The chosen site on the DUF4440 domain-containing protein from Mucilaginibacter posed a mixed chemical problem: a small nonpolar patch lay among amide, acidic and basic side chains, which are costly to strip of water unless they find new partners. The starting design was a helical minibinder of 74 residues. All structures and binding effects described here were predicted by computation, and none was measured.

Target sequence: MSKKILAMLCLCALITAFTAQQTFAVEIRGNDTIKTIKPEVLKVINQVLKASYTFDINKVADMYAPNAVITDEQDPYSWNGQLAGVQWVNSVEKAVKGYKIRDFKVNVRKIKVFQQTEEVAYVVVPVEYTGTVNGDPFEEEGAFTFVFRFVSGKWLIKSQAWVPRNGL

Starting binder sequence: SPREEAEKAGRDLVKVVEYVAALMVSTAQEGMRRLRSGEATPEEVREELEENAELFEMRLERALERYLEALARV

The two are predicted to dock like this:
Amino acid sequence: MSKKILAMLCLCALITAFTAQQTFAVEIRGNDTIKTIKPEVLKVINQVLKASYTFDINKVADMYAPNAVITDEQDPYSWNGQLAGVQWVNSVEKAVKGYKIRDFKVNVRKIKVFQQTEEVAYVVVPVEYTGTVNGDPFEEEGAFTFVFRFVSGKWLIKSQAWVPRNGL
Amino acid sequence: SPREEAEKAGRDLVKVVEYVAALMVSTAQEGMRRLRSGEATPEEVREELEENAELFEMRLERALERYLEALARV
């Protein structure tokens, strides 16, 4: 069954295409400081980081702006466009399976640094990766930086970058 | 309802097929680029494709099984 499904989809790969439309956001001059992160922005952060260790590509696809850019440590180090999030999550799953990491989880630490207006948010999200390799626990730290844009009633990720702690 | 759950599972299957197809195209294009540039050997390109293909197969199989199970409950 599984090999038949893969063979069928190789034949169908040329049939399915997404047309991307790009939206240009209005520049926002923010002199107003909002003292707490918008709940809607925090929800997207928690959902995307959870999707990254549950490998839920359907959920993650809707969280990104059409011209989003993602950077991370695994090859090819950057992804852009409408399917950037799907590609990124696939790269995370590939790495986790390749290193045989079990119980992989992304743990969000306290968010201390952010700037936001009604239409744009910049957020630094401290993160701890945990799991086990050959029964031995591991822990790695770093942060994601996110830029969000409010587009058509939704907060979407415009930019996302991983910064490992050892590069700080 | 069981019918609504089956409809959702069917839509989820369609999305998985579309996303896996896009991932396959992207993987193939990247492999061709690396081979042409000399960044990868033919063996490295084959191994990369096989690793991704295992993930794609698992995603498709899981989505199909969920849909079939949901249909059985209607």

Each step was compared with the parent sequence, the best design up to that point. The first introduced Y19G/R59A/E61H. In binder helix 1, Y19 lay against target I57, N58, A61, L83 and V86. In helix 2, R59 touched target I57, hydrogen-bonded to the F55 backbone and formed a salt bridge with E93, while binder E61 had no steady partner. The substituted complex was predicted to be less stable. Its geometry was uncertain, but removing two large contact side chains plausibly cost both packing and charge pairing.

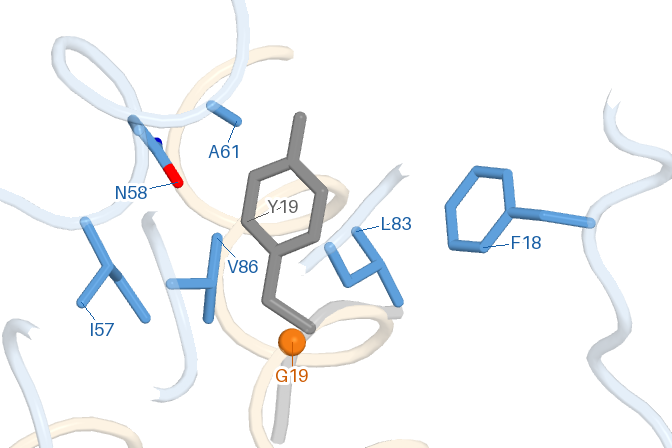
Y19G overlaid on the parent pose near target I57, N58, A61, L83 and V86, with the old side chain gray, the new one orange and target residues blue. Only one of the repeated predictions is pictured each time, with dashes for its possible hydrogen bonds; the text counts only contacts that most of the models share.

Step 2, E18Q/Y19E, replaced the same tyrosine and its neighbour, which made no lasting contact. With these substitutions, the modelled binder held the target less tightly. No reliable pose emerged, although a carboxylate would probably be poorly accommodated on the nonpolar patch.

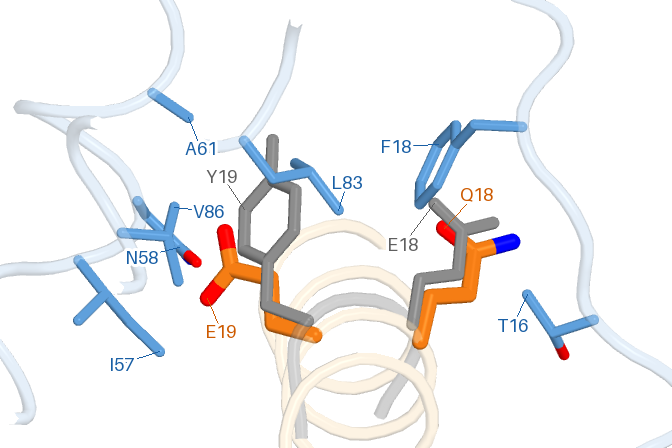
E18Q/Y19E overlaid on the parent pose, with target residues including I57, N58, L83 and V86.

Step 3 placed E48D/F56L in helix 2. Binder E48 paired with target K94 but lay near the like-charged D75, and binder F56 only grazed target N90. The variant was predicted to bind about as before. D48 kept the salt bridge without the repulsive approach, L56 still grazed N90, and binder E30 gained contact with target P76. Both positions apparently tolerated smaller side chains of similar character, and the parent sequence was retained.

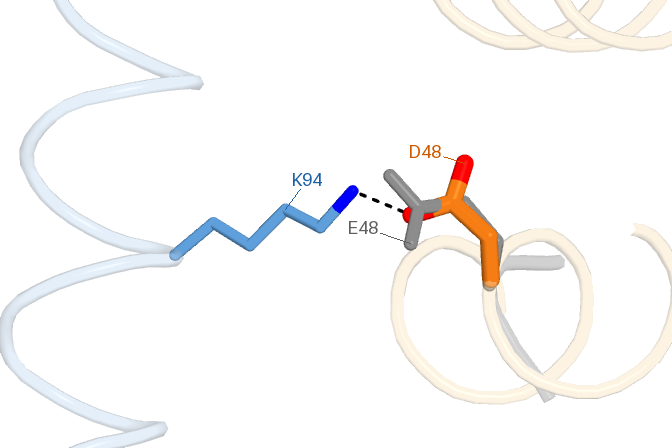
E48D beside target K94.

Step 4 made L23M/V25I in helix 1, where L23 rested on target V86, Q87 and N90 and V25 had no regular contact. The pair appeared detrimental to predicted binding. The new contacts could not be established. Flexible methionine may have fitted less well than leucine, though an effect of I25 could not be excluded.

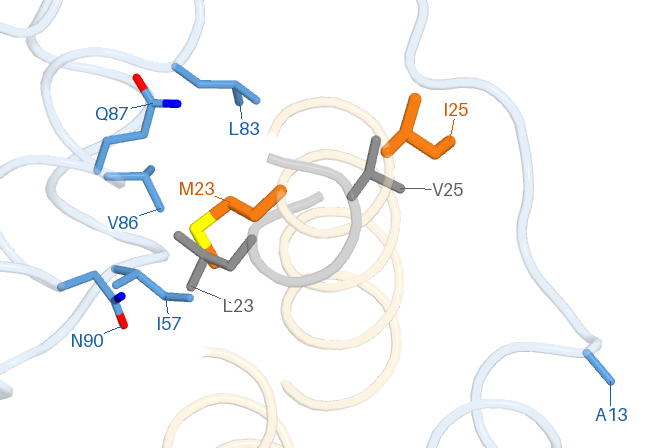
L23M/V25I with target residues including V86, Q87 and N90.

In step 5, E18S/Y19F/E30H removed the hydroxyl from the tyrosine on the nonpolar patch, along with the charges of binder E18 and E30, the latter close to target D75. The computed complex was less stable and had no dependable pose. Any relief of repulsion was evidently insufficient, possibly because the hydroxyl mattered or because serine weakened the helix.

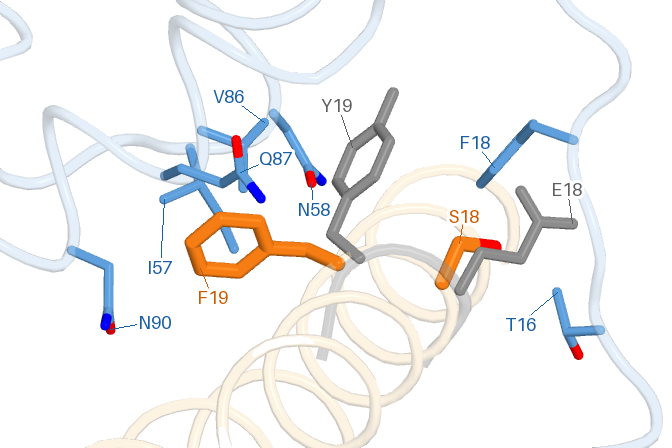
Y19F and E18S overlaid on the parent pose, with target residues including I57, N58 and V86.

Step 6, S26H/R59H, changed the serine that hydrogen-bonded to target Q87 and the arginine that engaged target F55, I57 and E93. With both histidines, the binder was predicted to bind about as tightly, and the parent sequence stayed. The pose was too uncertain for contacts to explain this tolerance.

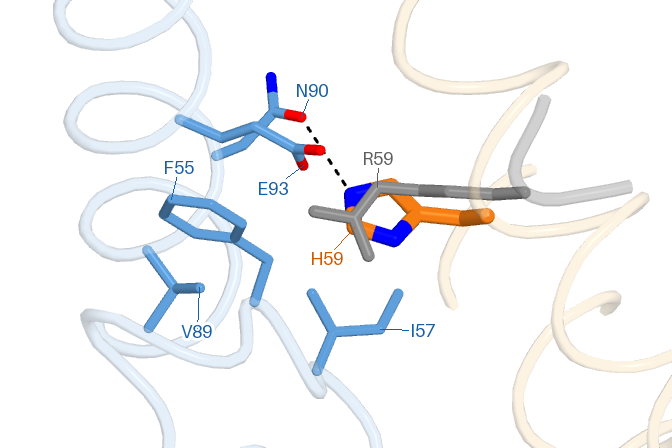
R59H near target F55, I57, V89, N90 and E93.

Step 7, Y19F/L55N, combined the same hydroxyl deletion with replacement of a helix 2 leucine lying against target E93, K94 and K97. This variant was expected to bind less readily and could not be placed reliably. A second loss with F19 suggested a role for the hydroxyl, but neither step isolated it, and asparagine is also a poor helix former.

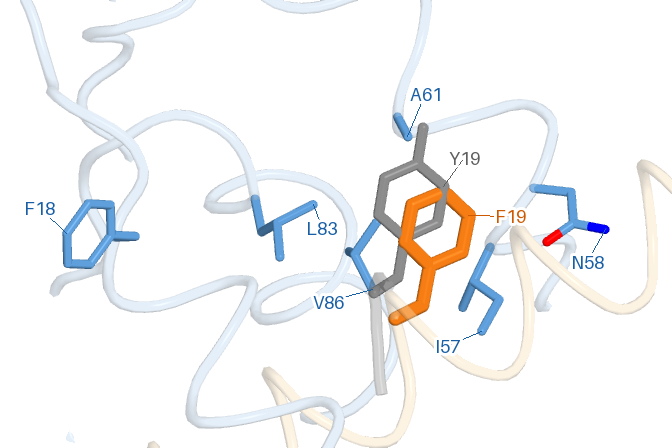
Y19F near target I57, N58, A61, L83 and V86.

Step 8 introduced S26I/N52Q/R59K. Binder S26 and N52 hydrogen-bonded to target Q87 and N90, respectively, and R59 reached target F55, I57 and E93. The combination appeared beneficial to predicted binding and became the parent sequence. I26 now packed against Q87, Q52 and K59 preserved their predecessors' contacts, and binder E48 no longer approached target D75. Added nonpolar contact and reduced repulsion may have helped, although no single substitution could be credited.

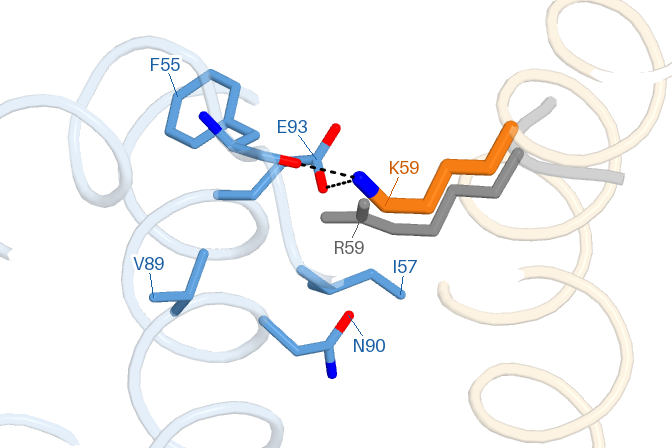
R59K near target F55, I57, V89, N90 and E93.

Step 9, L55Q/F56N, replaced the leucine that now lay on target E93 and K94 and the phenylalanine at the edge of target N90. The complex was computed to be about as stable as before, so the pair was not kept. Q55 touched E93 and hydrogen-bonded to N90, while N56 had no steady contact. Target K94 gained a hydrogen bond from binder Q52 but lost its salt bridge to binder E48, suggesting that gains and losses cancelled.

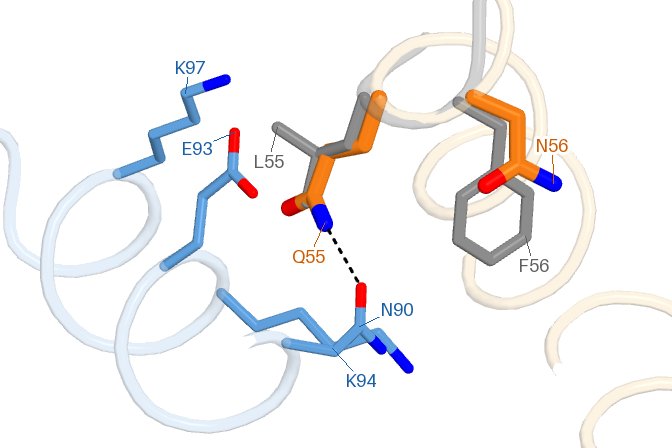
L55Q/F56N near target N90, E93, K94 and K97, with the parent binder overlaid on the new pose.

Step 10 made D12Q/K59N. Binder D12 had a backbone hydrogen bond with target N58, and binder K59 contacted target F55, I57 and E93. With this pair, predicted binding was far weaker, and no pose was well defined. Short, neutral asparagine probably could not replace lysine beside E93, although D12Q may have contributed.

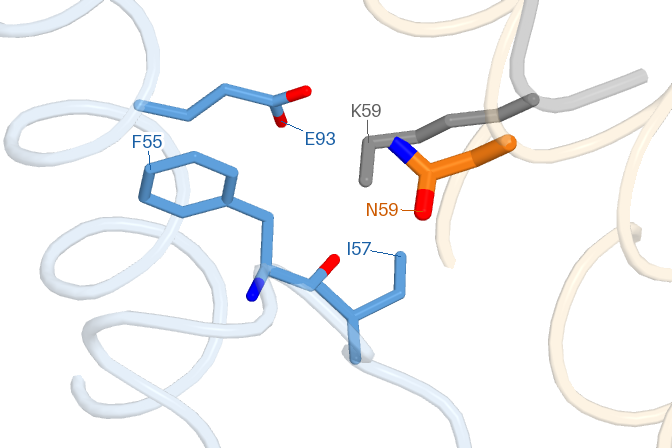
Binder K59N near target F55, I57 and E93.

Step 11, K15Y/Q52Y/K59R, put tyrosines at binder positions touching target N58 and N90 and restored arginine opposite target E93. The variant was predicted to bind far less readily, and its contacts were unresolved. Since arginine had made the same contacts as lysine earlier, one or both bulky rings seemed the likelier cause.

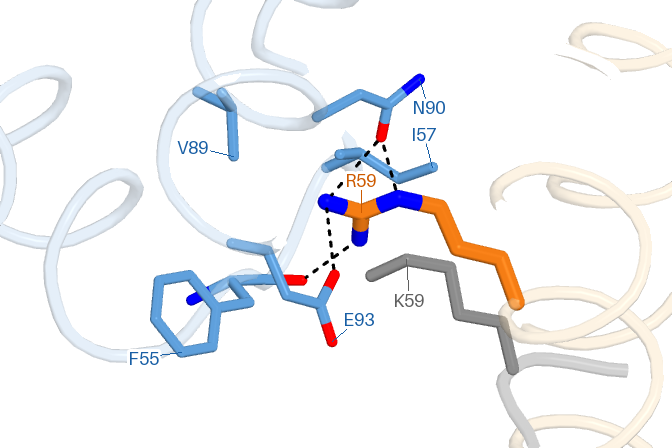
Binder K59R near target F55, I57, V89, N90 and E93.

Step 12 introduced K15L/L68K. In helix 1, K15 leaned on target N58, whereas L68 in helix 2 had no persistent contact. The pair appeared strongly beneficial to modelled binding and was carried forward. L15 still touched N58, and K68 remained unengaged. Binder V16 gained packing on target N58, while binder E54 formed a salt bridge with target K97 and binder M58 packed against it. The hydrogen bonds from binder D12 to target N58 and from binder K59 to target F55 were lost. These scattered changes suggested that the helices had settled differently, but the effects of the two substitutions were not separated.

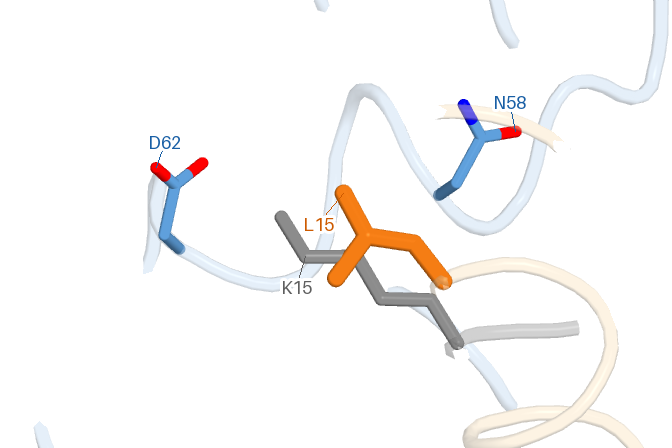
K15L beside target N58 and D62.

In step 13, I26V/L55H shortened the side chain on target Q87 and replaced the leucine on target E93 and K94. The resulting complex was predicted to be far less stable, with no trustworthy pose. Valine may have lost reach, or the rigid histidine ring may have fitted poorly where flexible glutamine had been tolerated.

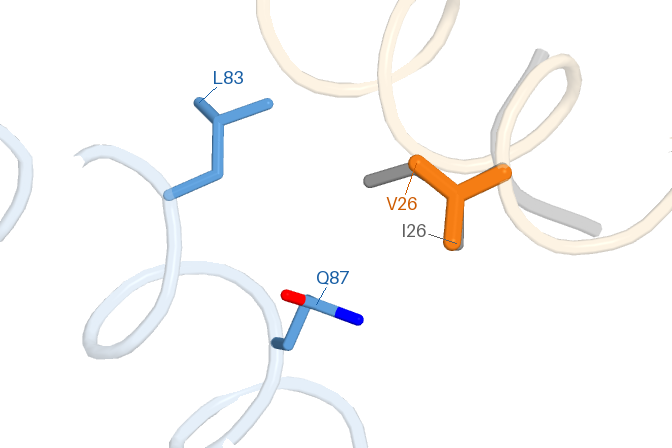
I26V overlaid on the parent pose near target L83 and Q87.

Step 14 made L23E/R66Q. Binder L23 covered target V86, Q87 and N90, and R66 in helix 2 by then formed a salt bridge with target D56. With these substitutions, the binder was expected to bind far less tightly. Its placement was uncertain, but burying a charge near V86 and removing an ion pair were both plausible penalties.

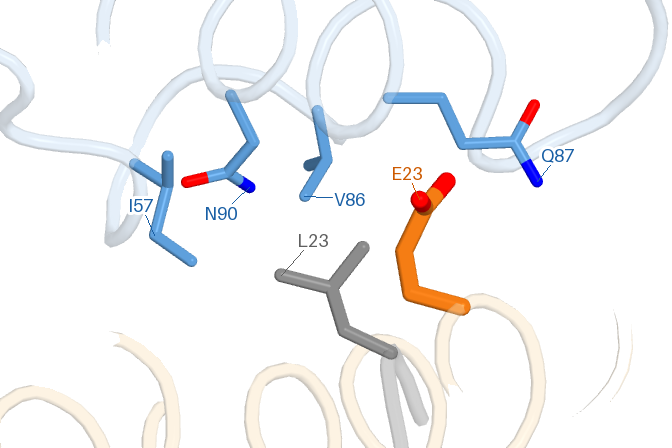
L23E near target I57, V86, Q87 and N90.

Step 15 made the single substitution R34K at a helix 1 position without steady target contact. The variant was predicted to bind more readily and became the parent sequence. K34 also lacked a steady partner, so the contacts did not explain the gain.

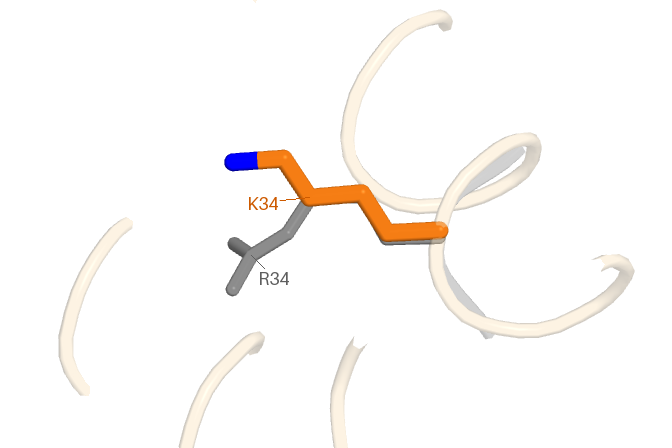
R34K, with no target residue close enough to be drawn.

The best design carried K15L/S26I/R34K/N52Q/R59K/L68K. It was predicted to bind far better than the starting design, through a confidently modelled interface.

Final binder sequence: SPREEAEKAGRDLVLVVEYVAALMVITAQEGMRKLRSGEATPEEVREELEEQAELFEMKLERALERYKEALARV

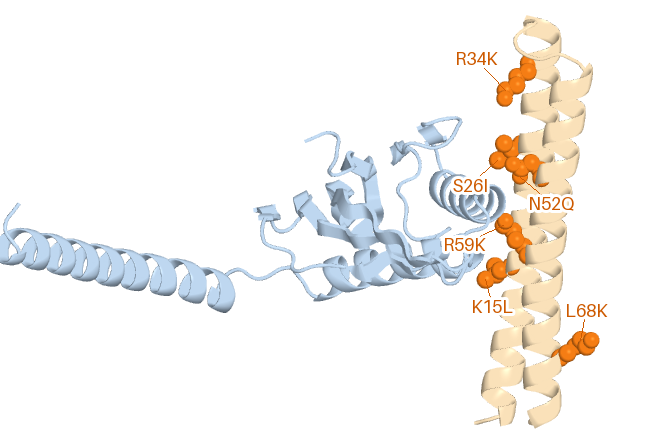
The final complex, with the target pale blue, the binder pale orange and side chains that differ from the start as orange spheres.

Overall, the predictions favored a largely nonpolar face on binder helix 1: Y19 over target I57, A61, L83 and V86, L23 on target V86, Q87 and N90, I26 on target Q87, and V16 on target N58. Leucine at binder position 15 was favored jointly with lysine at 68, and lysine was preferred to arginine at 34.

On helix 2, the favored design met the polar surface with long side chains. Binder Q52 and K59 hydrogen-bonded to target N90, and binder K59 and R62 paired with target E93, with R62 also reaching the target F55 backbone. Binder E48, E54 and R66 matched the charges of target K94, K97 and D56, respectively, while binder E51, L55 and M58 packed along the target's E93, K94 and K97 stretch.

The predictions argued against replacing binder Y19 or L23, especially with an acid, and against alanine or asparagine at 59, asparagine or histidine at 55, and tyrosines at 15 and 52. Each of these cautions came from combined substitutions and therefore remained an inference.